Client: The target is a rhodanese-related sulfurtransferase from Pontibacter: MMLKKLPFALATAALLSACSADPSASELIDANGAIVRSETGEAGKAVTINSQEAKALLEQHKELVVLDVRTHGEHQAGHVAGAILLDYYSPDFEQRLKELDPSKPYLVYCTVGGRSRDAARLMQELGFEQVYDAVEGFQALQRAGVPVD

The starting minibinder is: GESEYYKALLEAKDKDGNEVAIELVDYDGEPLPSVAVRLKNIKDDKDAIKKGIKIAKKVVKKTKKKGLTFELMVFRVVNGFREEISDGEFFTNQ

In silico complex, binder last:
């Protein structure tokens, strides 16, 4: 099946094939302090998407939960409409993730992709079924036309 | 997930305070897509901080964009609760 140019169809095809072709790896540090990439990826969990794919996904899935993992101050300064704030820096961040329904689909974002990437990996480890990491961050989502508050 | 582990988080900001995406590199110099690294083979908090600093220095040295300030945070995570064990480790590149 050839990939279509539709943002959602591309994201869907990427989800099906990109997850299987991109084994996510936990980053590791050996005893000498060198970064060692570990192989922990599982197909069908977190998917890295761009802002146009995120916009298309939001438009097609009313049940998509948008998770803003930035700080309270960043959220108050502007956020994706309807986003739930879960501050990545809070001491209980992982416990709060565990309180979420892991069977729902999530779109996770931060400012430039660092916090959301780690959050998405953690959600995979916690058994979340559908996690989309909007890797370009909040301003790129806004520029792509995602509604903001 | 694991009941206890250590994590290093490295963030960069430009001179105006705007967060800037960075690429980590692995042991062989290959780019890593993440700013957060789960540390392994850690003896204690001091060892975690020491290894986090080594990672940060490598990232700073290999980051092409100049004029950035990097902050390293090292966390001990116990049963899903994070405690920052580092104390404001900052690095700059020219």
């Amino acid at each position: 099946m050839m990939l279509k140019k539709l943002p959602f169809a591309l994201a869907t095809a990427a989800l099906l094939s990109a997850c299987s072709a991109d084994p996510s790896a936990s980053e590791l540090i050996d005893a000498n302090g060198a970064i060692v990439r570990s192989e922990t990826g599982e197909a069908g969990k977190a998917v890295t998407i761009n802002s146009q794919e995120a916009k298309a996904l939001l438009e097609q899935h009313k049940e998509l939960v948008v998770l803003d993992v930035r700080t309270h101050g960043e959220h108050q300064a502007g956020h994706v409409a309807g986003a739930i704030l879960l501050d990545y820096y809070s001491p209980d961040f992982e416990q709060r993730l565990k309180e979420l329904d892991p069977s729902k689909p999530y779109l996770v974002y931060c400012t430039v992709g660092g916090r959301s990437r780690d959050a998405a990996r953690l959600m995979q480890e916690l058994g979340f079924e559908q996690v989309y990491d909007a890797v370009e961050g909040f301003q790129a989502l806004q520029r792509a036309g995602v509604p903001v508050d | 997930g694991e009941s206890e582990y250590y994590k290093a988080l490295l963030e960069a900001k430009d001179k105006d305070g705007n967060e800037v995406a960075i690429e980590l590199v692995d042991y062989d110099g290959e780019p890593l897509p993440s700013v957060a690294v789960r540390l392994k083979n850690i003896k204690d908090d001091k060892d975690a901080i020491k290894k986090g600093i080594k990672i940060a220095k490598k990232v700073v040295k290999k980051t092409k964009k100049k004029g950035l300030t990097f902050e390293l945070m090292v966390f001990r995570v116990v049963n899903g609760f994070r405690e920052e064990i580092s104390d404001g480790e900052f690095f700059t590149n020219q």

Consultant: Every structure and outcome here reflects a computed prediction of the interface, not a laboratory measurement.

Client: Is the variant with E to P at position 11, L to F at 32 and R to V at 82 a stronger binder than the start?

Consultant: No, it is predicted to be far weaker, with no reliable placement. In the starting binder, E11 hydrogen-bonds to target Y89, while R82 lies against target Y88 and P91, hydrogen-bonds to both backbones and pairs with D118. Binder L32 has no steady contact. Valine lacks arginine's reach and charge, and proline may disrupt the first strand, but their effects cannot be separated.

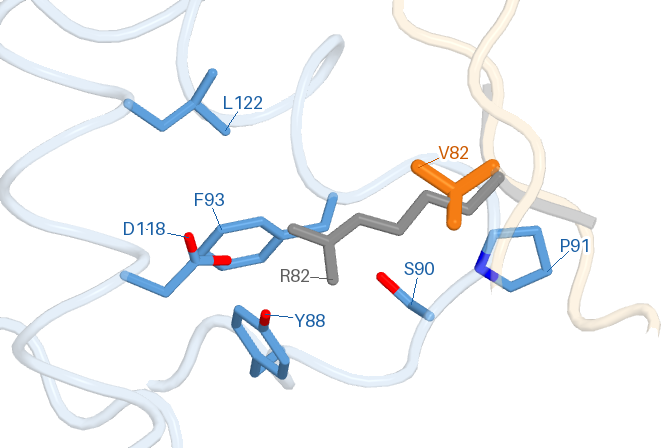
R to V at position 82 on the earlier pose, near target Y88, P91 and D118, with the old side chain gray, the new orange and target residues blue. Only one of the repeated predictions is pictured each time, with dashes for its possible hydrogen bonds; the text goes by what most predictions agree on, which may be fewer bonds.

Client: Summarise the consequence of E to I at position 11, E to W at 19 and R to H at 38.

Consultant: Predicted binding is greatly reduced, and the pose becomes uncertain. The mutations remove the side chains that hydrogen-bond to target Y89 and form salt bridges with target R115 and E125, respectively. Losing those polar partners together probably costs too much.

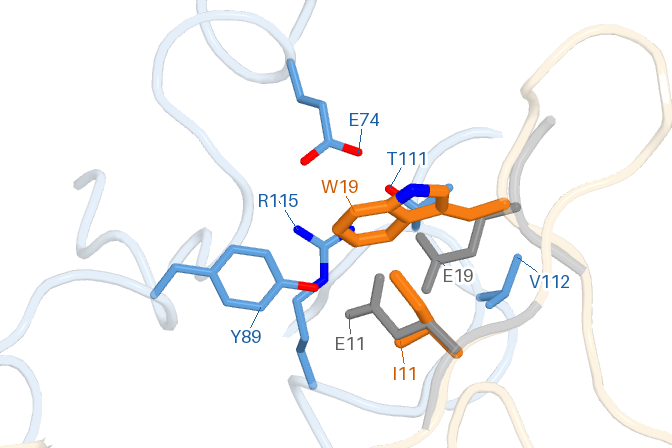
E to W at position 19 and E to I at 11 on the earlier pose, near target Y89, V112 and R115.

Client: Evaluate the effect of S to M at position 34.

Consultant: Predicted affinity decreases sharply. This binder loop serine has no steady target contact, and the variant cannot be placed convincingly, so contacts don't explain the loss. A longer side chain may not fit.

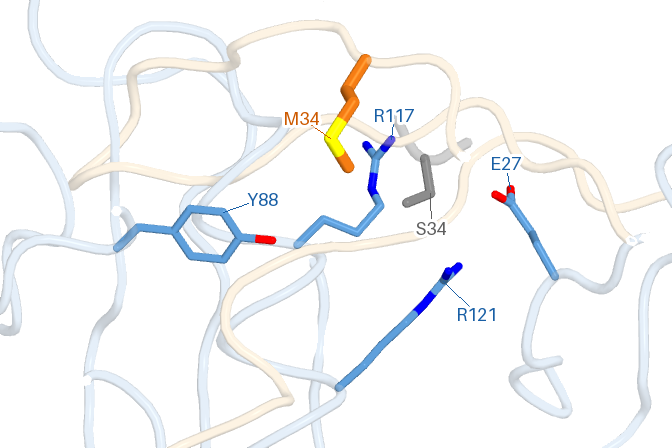
S to M at position 34 on the earlier pose, near target Y88, R117 and R121.

Client: Would you keep or drop S to Y at position 34?

Consultant: Drop it; modelled binding suffers badly, again without a dependable pose. Flexible methionine and aromatic tyrosine both fail, suggesting that this loop needs serine's small size and that a hydroxyl alone is not enough.

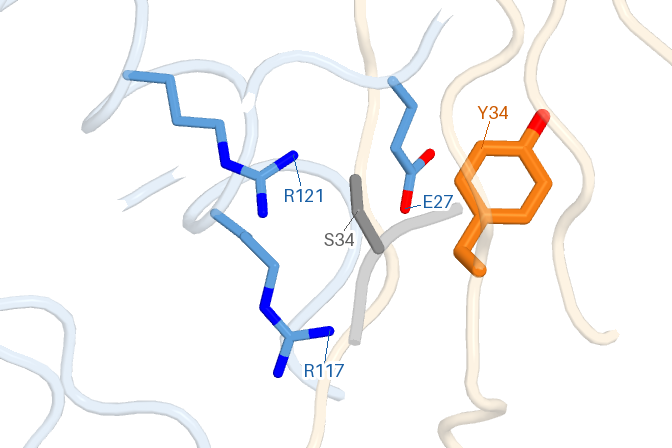
S to Y at position 34 on the earlier pose, near target E27, R117 and R121.

Client: Do Y to K at position 5 and P to W at 33 make a stronger binder?

Consultant: No, the prediction is much weaker, with no settled pose. Binder Y5, on the first strand, only grazes target E94 and L122, and binder P33 brushes target R117. Such light contacts explain little, though replacing proline with bulky tryptophan could reshape the loop.

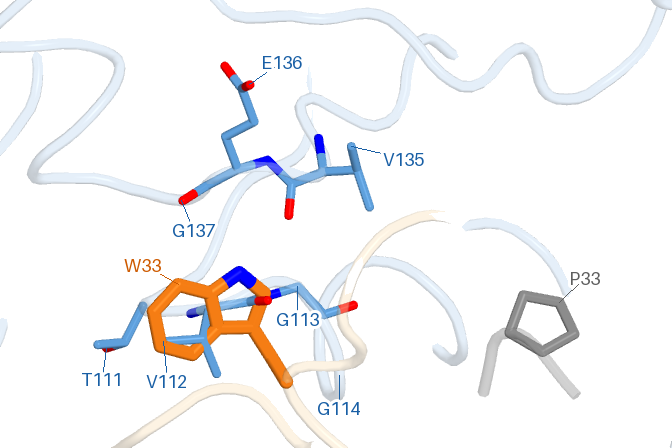
P to W at position 33 on the earlier pose, near target V112, G113 and G114.

Client: What does L to E at position 24 mean for binding?

Consultant: Predicted binding is essentially unaltered, so the start remains the current lead. The loop leucine has no steady partner, whereas glutamate forms a salt bridge with target R117 in a shifted pose. The new attraction may only repay the cost of taking the charges out of water.

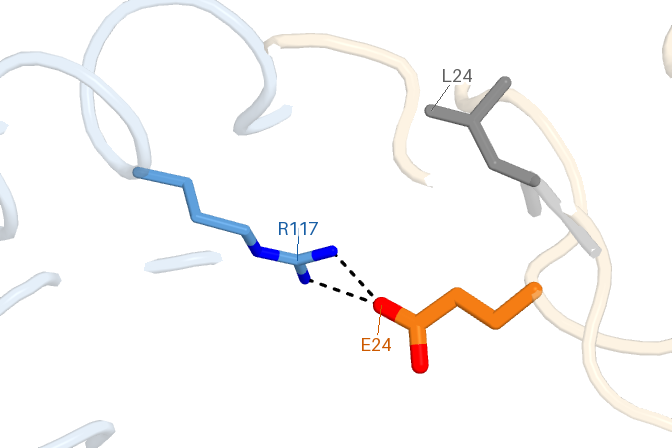
L to E at position 24 beside target R117, with the old binder laid onto the new pose.

Client: How does E to K at position 19 affect affinity?

Consultant: Computed affinity falls steeply, and no clear pose emerges. Binder E19 sits in a loop against target V112 and pairs with R115, although the target's acidic E74 is also close. Lysine might suit E74, but the result suggests that complementing R115 matters more.

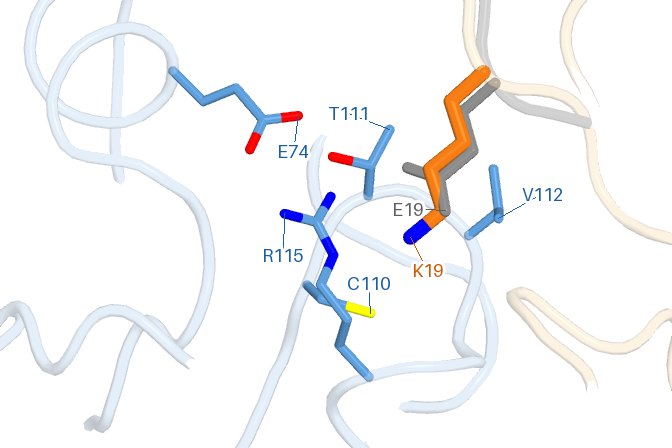
E to K at position 19 on the earlier pose, near target E74, V112 and R115.

Client: Would you keep E to A at position 19, V to L at 35 and V to T at 37?

Consultant: Drop it; predicted binding suffers and placement is uncertain. Alanine cannot pair with target R115, while neither valine, on the binder's second strand, has a steady contact to lose. The setback is smaller than with lysine, perhaps because removing the charge is milder than reversing it, but the other mutations blur that comparison.

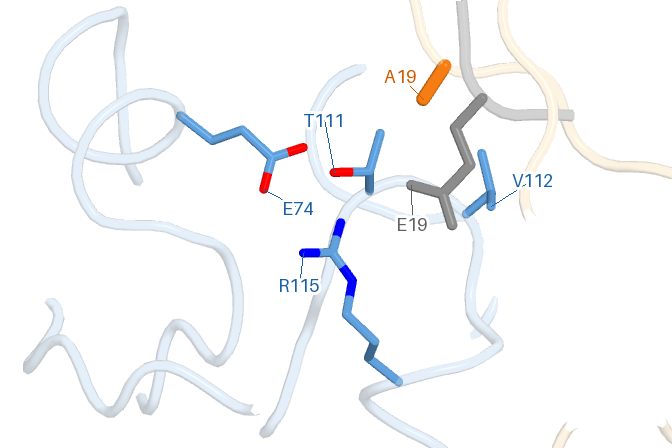
E to A at position 19, near target E74, V112 and R115.

Client: Is the variant with L to F at position 9 stronger than the current lead?

Consultant: Yes, it is predicted to be stronger and becomes the current lead. Leucine on the first strand rests against target Y88. With a shift in pose, phenylalanine reaches target Y89, G114 and R115 too. Its broad ring probably covers this tyrosine-rich patch better.

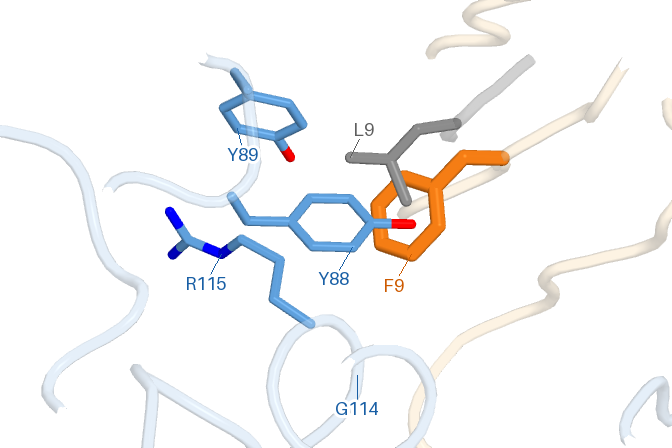
L to F at position 9, with target Y88, Y89, G114 and R115.

Client: Summarise the consequence of adding P to R at position 31, K to L at 62 and N to D at 79.

Consultant: Modelled binding is enhanced, and all three carry forward. Binder P31 only skims target R117. In the shifted pose, R31 hydrogen-bonds to the backbones of target V112 and V135, and its own backbone bonds to R117. Binder helix position 62 loses a faint contact with target G33, while loop residue D79 brushes target K98 as well as Q95. Elsewhere, binder F9 leaves target Y89, and binder R82 trades target F93 for E94. The new hydrogen bonds plausibly help, but no mutation is isolated.

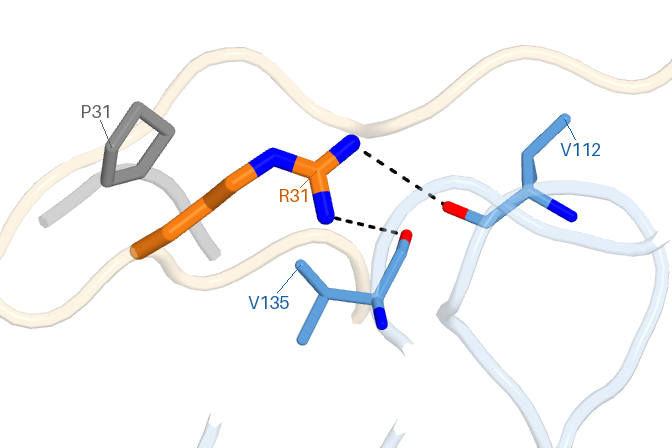
P to R at position 31 near target V112 and V135, with the old binder laid onto the new pose.

Client: Evaluate Y to K at position 27 with F to H at 75.

Consultant: Predicted affinity increases, making this the current lead. Binder loop position 27 gives up packing against target S24 and A25, and position 75, on the third strand, has no steady contact either way. As the pose moves, binder E11 gains packing against target Y89, and binder R82 returns from target E94 to F93. Binder R31 and A36 lose hydrogen bonds to target V112 and R121, respectively. The benefit may be indirect, since neither new side chain holds the target.

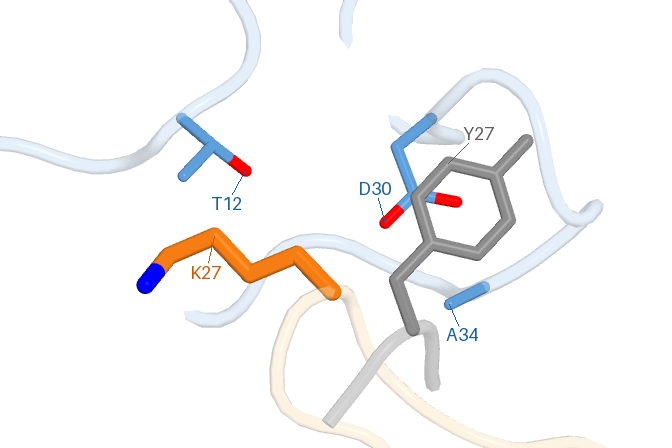
Y to K at position 27 near target T12, D30 and A34, with the old binder laid onto the new pose.

Client: Would you keep E to M at position 11, S to I at 34 and R to K at 38?

Consultant: Drop it; expected binding suffers heavily. Methionine only grazes target Y89, without glutamate's hydrogen bond. In the current lead, S34 nestles against target G114 and bonds to its backbone; isoleucine meets target L28 instead, and neighbouring binder residues R31 and P33 lose contacts as the pose shifts. Lysine keeps the charge at 38 but loses the salt bridge to target E125, perhaps for lack of reach. Any of these could contribute.

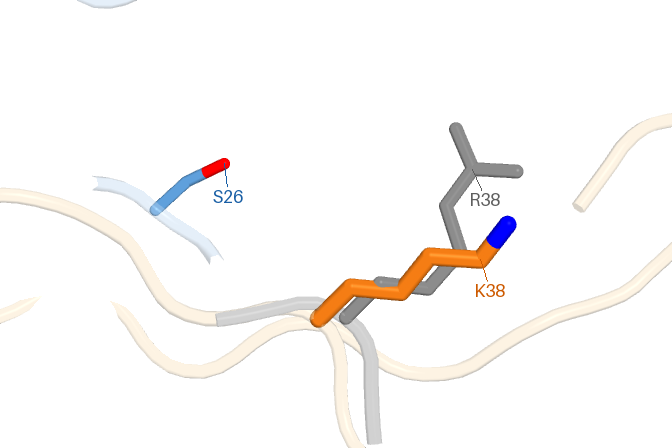
R to K at position 38 near target S26, with the old binder laid onto the new pose.

Client: Is the variant with L to V at position 32 and R to I at 82 stronger?

Consultant: No, it is predicted to be far weaker. On the binder's fourth strand, isoleucine preserves the packing and backbone hydrogen bond with target P91 but loses Y88 and F93. The pose shifts, and binder E11 loses its packing against target Y89. Position 32 merely swaps one glancing contact for another, so losing the long arginine is the likelier cause.

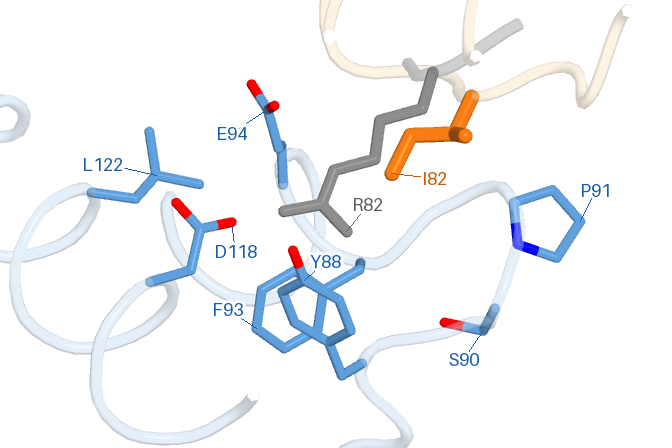
R to I at position 82, with target Y88, P91 and F93.

Client: Summarise the consequence of V to K at position 25.

Consultant: Computed binding is about the same, and the current lead stays. The pose moves, but neither side chain at this loop position engages the target steadily, which may explain the tolerance.

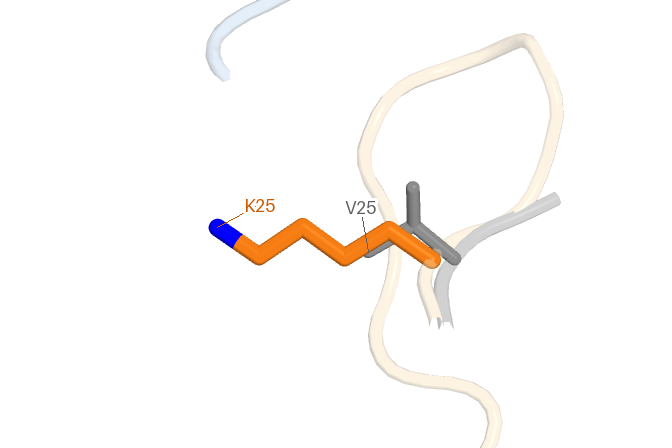
V to K at position 25, with the old binder laid onto the new pose and no target residue close enough to draw.

Client: Evaluate I to L at position 55, V to S at 77 and F to I at 81.

Consultant: Predicted affinity decreases greatly, though the local contacts hardly explain it. Binder position 81 still lies against target D92 and Q95, 77 still grazes target E94, and helix position 55 now brushes target L28. The shifted pose may matter: binder F9 regains target Y89, but binder R31 loses its bond to target R117, and binder P33 leaves target G114.

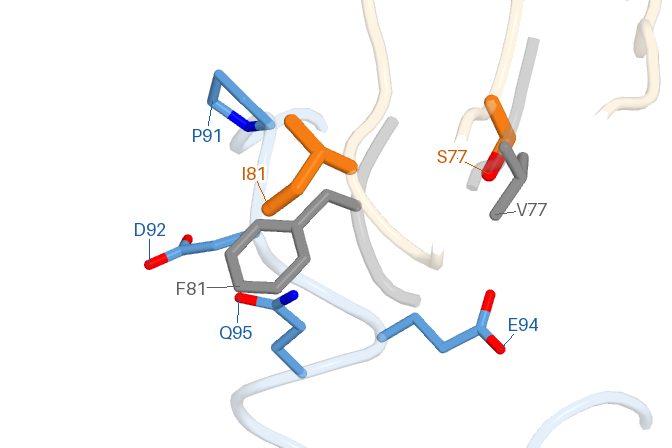
F to I at position 81 and V to S at 77, with target D92, E94 and Q95.

Client: Which design is best overall?

Consultant: The current lead, predicted to bind far better than the start. It carries L to F at position 9, Y to K at 27, P to R at 31, K to L at 62, F to H at 75 and N to D at 79.

Its sequence is: GESEYYKAFLEAKDKDGNEVAIELVDKDGERLPSVAVRLKNIKDDKDAIKKGIKIAKKVVKLTKKKGLTFELMVHRVVDGFREEISDGEFFTNQ

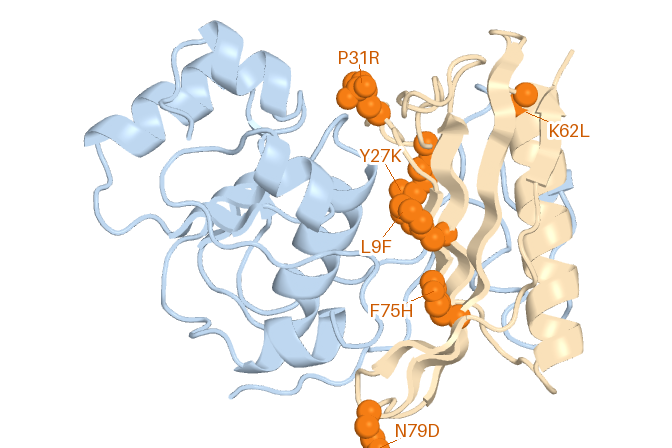
The final complex, with the target pale blue, the binder pale orange and side chains that differ from the start as orange spheres.

Client: What does this target want from a binder?

Consultant: The predictions favor covering target Y88 and Y89 with an aromatic ring at binder position 9, a hydrogen-bonding glutamate at 11 and a long arginine at 82, supported by packing from binder M73 and, against target D92 and Q95, binder F81. Around that patch, binder K7, E19 and R38 complement the charges of target D118, R115 and E125. The binder loop carrying R31, P33 and a small S34 fits along target G113, G114 and R117.

Single mutations argue most clearly for phenylalanine at 9, and against bulk at 34 or a positive charge at 19. Combined mutations suggest avoiding short branched residues at 82 and preserving the polar side chains at 11 and 38. An extra salt bridge alone need not improve predicted binding.